# Designing a minibinder for a Silvanigrellaceae protein-tyrosine-phosphatase

Target, a protein-tyrosine-phosphatase from Silvanigrellaceae: MEKINSILVVCLGNICRSPYAEYKLKELLKNKNQQNINVSSAGIYAMVGEKAHELSIQVGQERGLNLNAHIARQLNNKLIFENDLILVMDTAQKNRIEENYAAAKGKVRCLGEFRNQSVQDPYGKPYSAYEEMAHLVDDCLNDWVNEILV

Starting binder: SKEERDEEKKEELLELAEKMKKEMSEEDRKEFEKELEKVKNSSFDILAQFFQKAVHKYKLPVDLYQEYTDIVLN

All structures and outcomes here are computed predictions, not laboratory measurements.

## Candidate 1: D6S and L73V

Binder Asp6 (helix 1) forms a salt bridge with target Arg96, while Leu73 (helix 4) rests against target Leu12, Gln93 and Arg96. With these mutations, does the binder hold on any differently?

Result: Yes, it is predicted to lose some hold. Ser6 finds no steady partner, and the shorter Val73 touches target Leu12, Ala92 and Gln93 but misses Arg96. Losing both links to that arginine may be the cost.

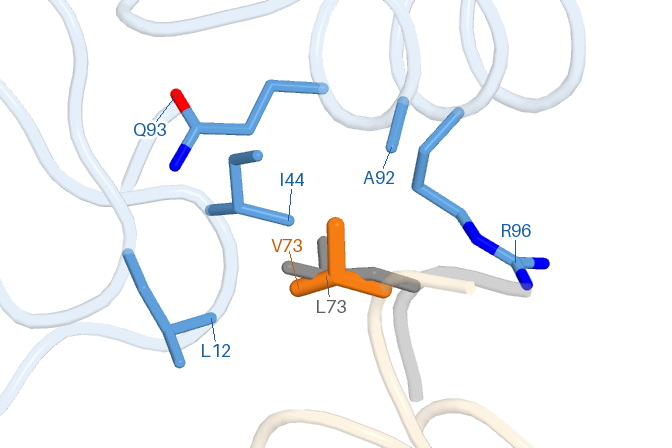
L73V near target Leu12, Gln93 and Arg96, with the old side chain gray, the new one orange and target residues blue. These views use one predicted model apiece and draw its polar contacts as dashes; only those that persist from model to model count as bonds in the text.

## Candidate 2: K9R and L73R

Binder Lys9 (helix 1) lies near the like-charged target Arg96, one of Leu73's partners. If both become arginine, should we expect improvement?

Result: No, expect a decline. Arg9 retains the charge conflict, and Arg73 trades leucine's contacts for target Ala92. More positive charge probably suits this partly nonpolar spot beside Arg96 poorly.

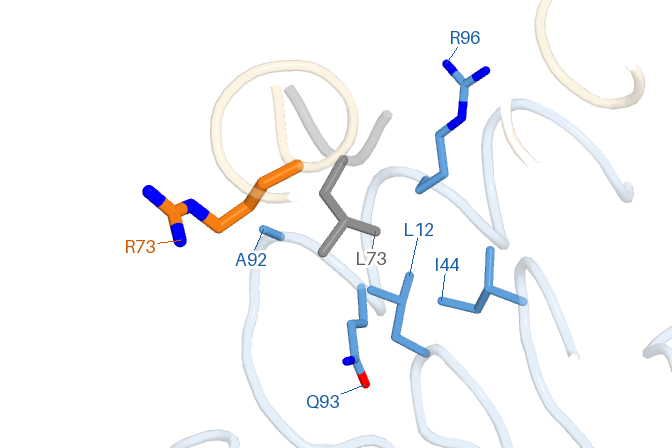
L73R near target Leu12, Ala92 and Arg96.

## Candidate 3: K2P and V55K

Binder Lys2 (helix 1) leans on target Glu99 and Asn100, and Val55 (helix 3) grazes target Tyr123. In which direction, if any, does binding move?

Result: No real shift is predicted. Pro2 has no lasting contact, and Lys55 still only brushes Tyr123. Nearby contacts rearrange, but Lys2's appear dispensable. The starting design remains the baseline.

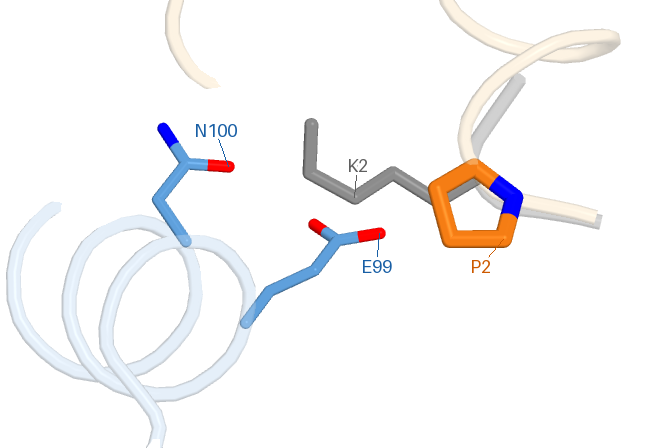
K2P near target Glu99 and Asn100.

## Candidate 4: K2N and T69Y

Binder Lys2 touches target Glu99 and Asn100, while Thr69 (helix 4) sits against target Leu12. Do these mutations favour binding or disfavour it?

Result: They disfavour it in the prediction. Asn2 scarcely reaches Glu99. Tyr69 keeps Leu12 and adds a hydrogen bond to target Asp90. Since losing Lys2 was tolerated before, the bulky ring is the likelier problem, though the contacts do not show why.

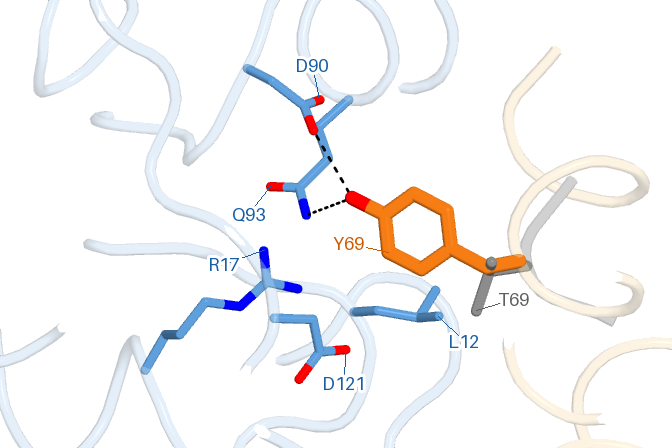
T69Y near target Leu12 and Asp90.

## Candidate 5: V62L and Y65F

In binder helix 4, Val62 touches target Gly124. Tyr65 lies against target Asp121 and Tyr123, hydrogen-bonding to the aspartate. Is this candidate a tighter or looser binder than the baseline?

Result: Tighter, by prediction, so it becomes the baseline. Leu62 extends to target Lys125, while Phe65 keeps both ring contacts without the hydrogen bond. Leucine's longer reach over this loop may outweigh the missing hydroxyl.

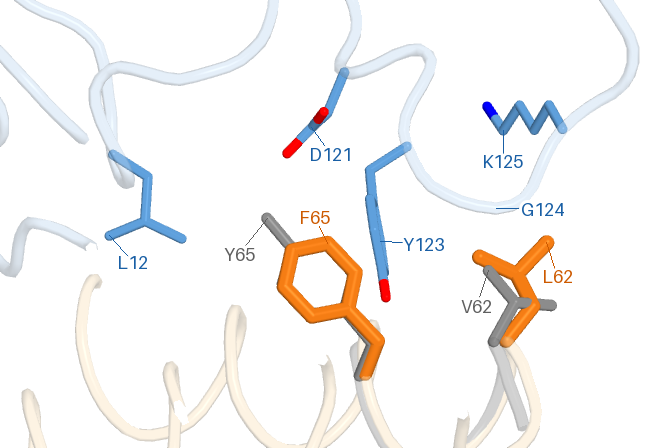
Y65F and V62L near target Asp121, Tyr123, Gly124 and Lys125.

## Candidate 6: A48R and L73M

Binder Ala48 (helix 3) nestles against target Tyr45, and Leu73 touches target Arg96. Does swapping in these side chains change the binder's grip?

Result: Yes, the predicted grip is far weaker. The complex cannot be modelled reliably, so there are no new contacts to interpret. A long, charged arginine may not fit where alanine's methyl group sat, although Met73 could contribute.

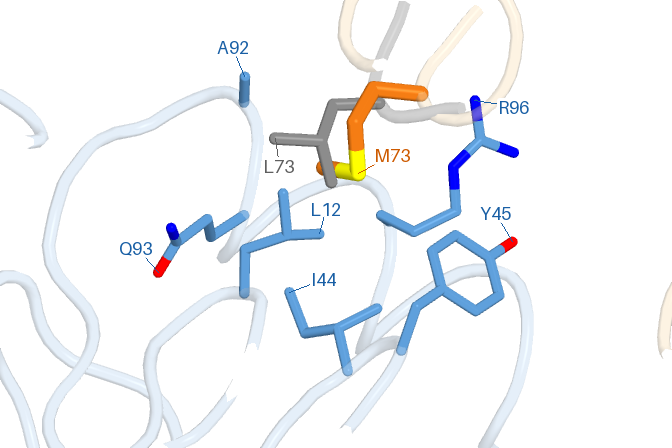
L73M near target Leu12, Gln93 and Arg96.

## Candidate 7: K53N and H56T

Binder Lys53 and His56, both in helix 3, lie against target Met47. Should these mutations be expected to improve the binder?

Result: No, a decline is expected. Asn53 only skims target Ala46 and Met47, while Thr56 touches Met47 and Tyr123. Binder Phe65 also loses contact with target Asp121. Shorter polar side chains probably cover the methionine less well.

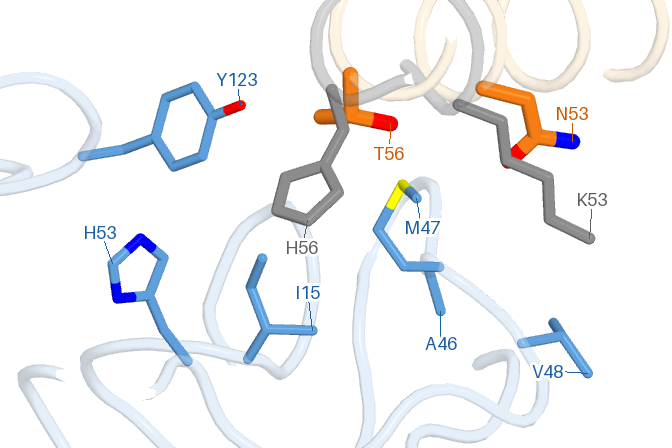
H56T and K53N near target Ala46, Met47 and Tyr123.

## Candidate 8: Q49L and Q52M

In binder helix 3, Gln49 contacts target Tyr45, and Gln52 contacts target Met47. Which way, if either, does binding go?

Result: Upward, with better predicted binding and a new baseline. Leu49 meets target Tyr45, Ala46 and Gln74, while Met52 spans Leu12, Tyr45 and Met47. Binder Asp45 also gains a salt bridge with target Arg96. Nonpolar side chains likely match this greasy patch better than amides, which are costly to strip of water.

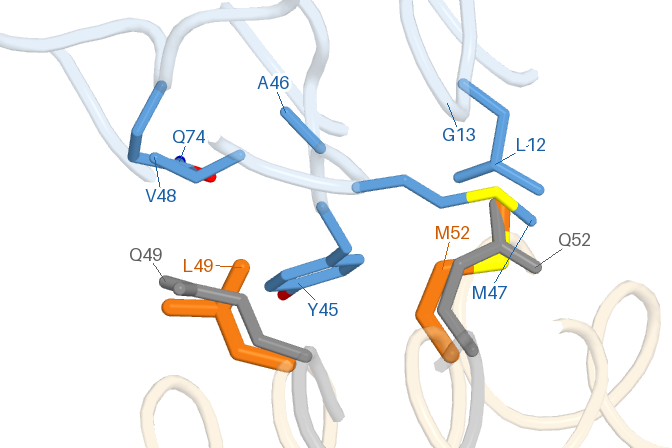
Q52M and Q49L near target Leu12, Tyr45, Met47 and Gln74.

## Candidate 9: K9L and H56L

Binder Lys9 still neighbours target Arg96. His56 now touches target Met47 and Glu50 and hydrogen-bonds to Tyr123. Does leucine at both positions favour or disfavour binding?

Result: It is predicted to disfavour binding strongly. Leu9 hardly touches Arg96, and Leu56 keeps Met47 and Tyr123 but loses Glu50 and the hydrogen bond. Branched leucine may fit poorly here, but the contacts do not explain so large a drop.

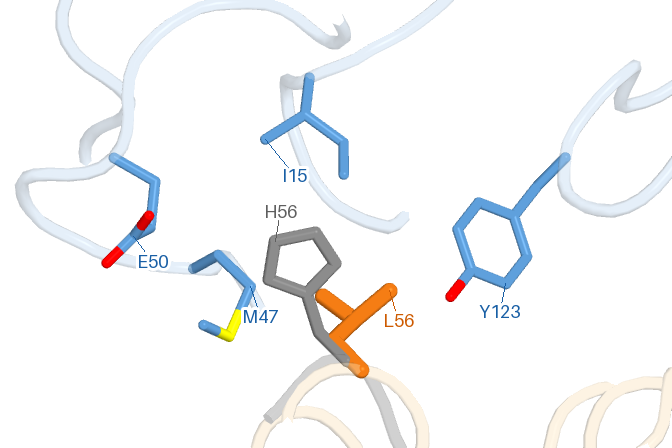
H56L near target Met47, Glu50 and Tyr123.

## Candidate 10: H56M and F65Y

Binder His56 contacts target Met47, Glu50 and Tyr123, while Phe65 lies against target Leu12, Asp121 and Tyr123. Compared with the baseline, is this candidate tighter or looser?

Result: It is modelled as tighter, and both mutations carry forward. Met56 reaches target Ile15 as well as Met47 and Tyr123, and Tyr65 restores the hydrogen bond to Asp121. Flexible, unbranched methionine may settle where threonine and leucine could not, though either mutation could account for the gain.

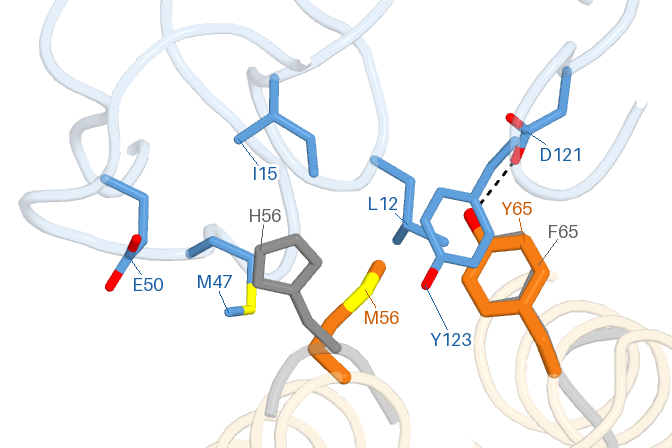
H56M and F65Y near target Ile15, Met47, Asp121 and Tyr123.

## Candidate 11: A48Y and V72W

Binder Ala48 and Val72 (helix 4) both touch target Tyr45, and Val72's backbone hydrogen-bonds to target Arg96. With aromatic rings here, does the binder hold on differently?

Result: Yes, it is predicted to lose much of its hold. Tyr48 still meets Tyr45, and Trp72 spreads across target Ile44, Tyr45, Ala92, Gln93 and Arg96. However, the backbone bond, binder Asp6's salt bridge and binder Thr69's contact with target Leu12 disappear. The rings may wedge the surfaces apart.

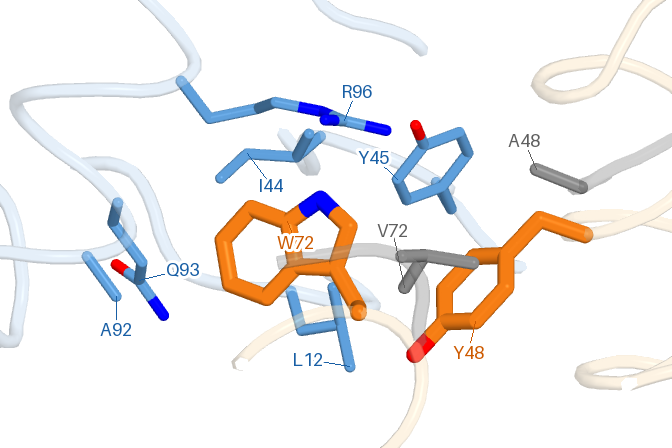
V72W and A48Y near target Ile44, Tyr45 and Arg96.

## Candidate 12: K2N and F44L

Binder Lys2 touches target Glu99 and hydrogen-bonds to Asn100, while Phe44 (helix 3) leans on target Arg96. Should we expect these mutations to help?

Result: No, expect no meaningful change, so the baseline stays. Asn2 has no steady contact, Leu44 only grazes Arg96, and binder Asp6 loses its salt bridge. These peripheral interactions apparently contribute little.

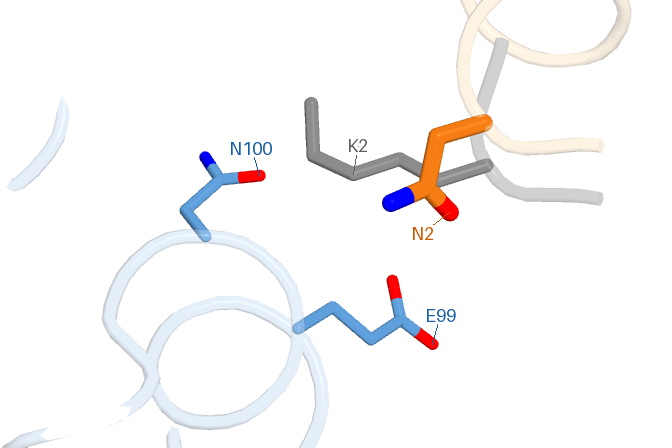
K2N near target Glu99 and Asn100.

## Candidate 13: A48E and M52A

Binder Ala48 sits against target Tyr45, and Met52 bridges target Leu12 and Met47. What is the direction of any change in binding?

Result: Sharply downward in the prediction, with no trustworthy bound arrangement. Glu48 plausibly forces a charge into a tight space, while Ala52 removes nonpolar bulk from the interface. Either could be responsible.

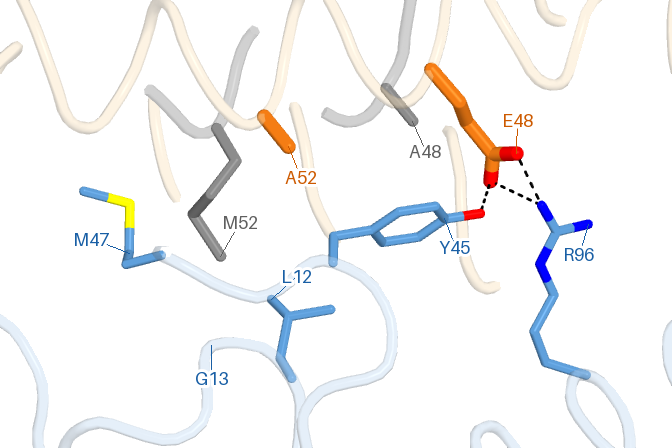
M52A and A48E near target Leu12, Tyr45 and Met47.

## Candidate 14: L62F and L73Y

Binder Leu62 touches target Gly124, and Leu73 lies against target Leu12 and Gln93. Do aromatic replacements favour binding or disfavour it?

Result: They are predicted to disfavour it. Phe62 adds target Lys125. Tyr73 touches target Ile44, Ala92, Gln93 and Arg96, hydrogen-bonding to Gln93. Yet binder positions 69 and 73 both leave Leu12, and binder Val72 loses its backbone bond, suggesting that the extra bulk shifts helix 4.

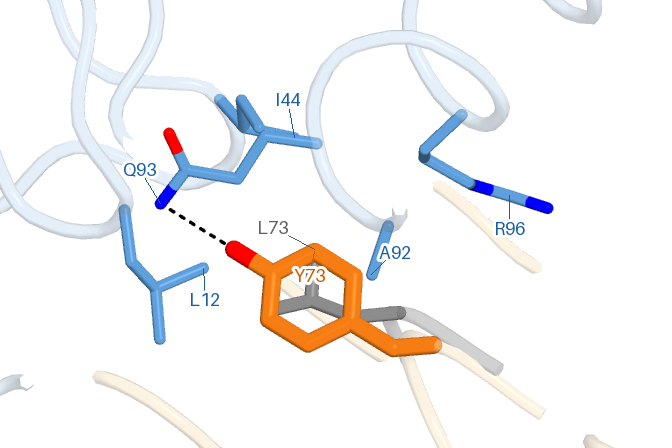
L73Y near target Leu12, Gln93 and Arg96.

## Candidate 15: A48V and Y65R

Binder Ala48 touches target Tyr45, while Tyr65 rests on target Tyr123 and hydrogen-bonds to Asp121. Is this candidate tighter or looser than the baseline?

Result: Much looser, as computed. Val48 keeps Tyr45, but binder Leu49 loses it, hinting that even valine crowds the site. Arg65 abandons Asp121 despite their opposite charges, touching Tyr123 and hydrogen-bonding to target Gly124's backbone. Losing the ring probably hurts too.

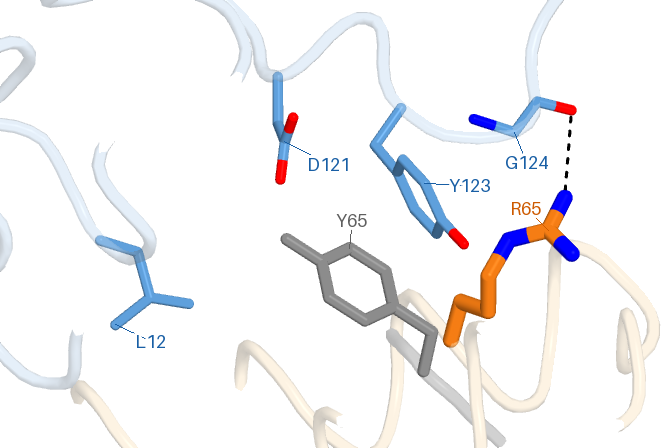
Y65R near target Asp121, Tyr123 and Gly124.

## Candidate 16: R5I and D6N

In binder helix 1, Arg5 and Asp6 form salt bridges with target Glu99 and Arg96, respectively. Does removing both charges alter the binder's hold?

Result: Not really; the predicted hold is about the same, and the baseline stays. Ile5 makes no stable contact, and Asn6 only brushes Arg96. These bridges probably add little because water competes for exposed charges.

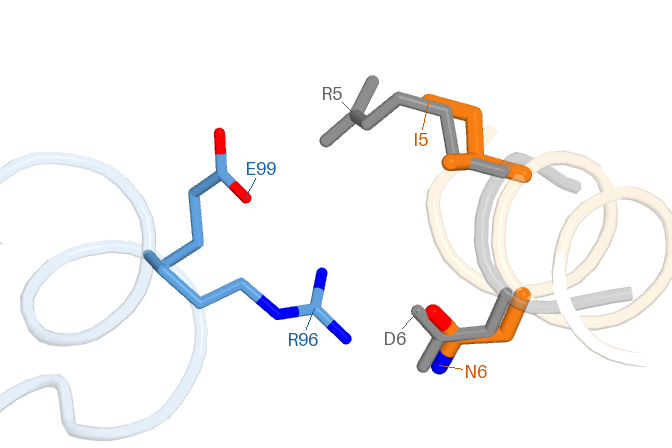
R5I and D6N near target Arg96 and Glu99.

## The best design

Candidate 10 is the overall best, predicted to bind far better than the start, with a confidently modelled interface. It carries Q49L, Q52M, H56M and V62L, with position 65 back to tyrosine.

Final binder: SKEERDEEKKEELLELAEKMKKEMSEEDRKEFEKELEKVKNSSFDILALFFMKAVMKYKLPLDLYQEYTDIVLN

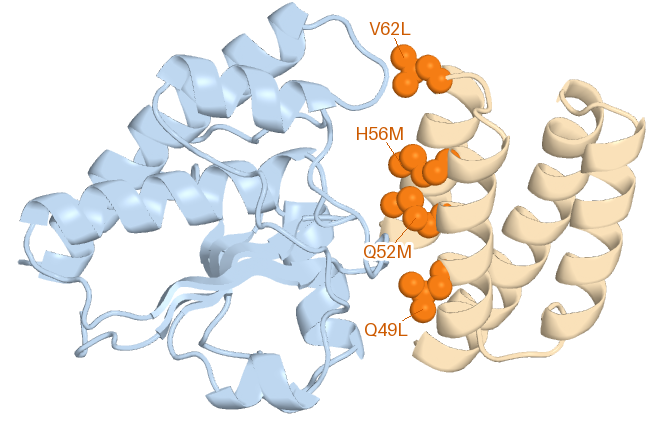
The final complex, with the target pale blue, the binder pale orange and side chains that differ from the start as orange spheres.

## What this target wants

The predictions favour nonpolar coverage of target Leu12, Ile15, Tyr45, Met47 and Tyr123 by binder helices 3 and 4. Because mutations came in pairs, individual preferences are inferences.

On helix 3, the favoured pattern is leucine at 49 and flexible methionines at 52 and 56, beside a small Ala48. Every candidate that enlarged position 48 fared far worse. On helix 4, the predictions favour leucine at 62 and an aromatic ring at 65, where tyrosine can hydrogen-bond to target Asp121. Binder Thr69, Val72 and Leu73 are best kept, and every candidate replacing Leu73 declined.

Binder positions 2, 5, 6 and 44 appear more tolerant, while neither candidate altering Lys9 helped. The predictions argue against short or branched replacements at 56, arginine at 65 or 73, and large rings at 69, 72 or 73, even when they add contacts.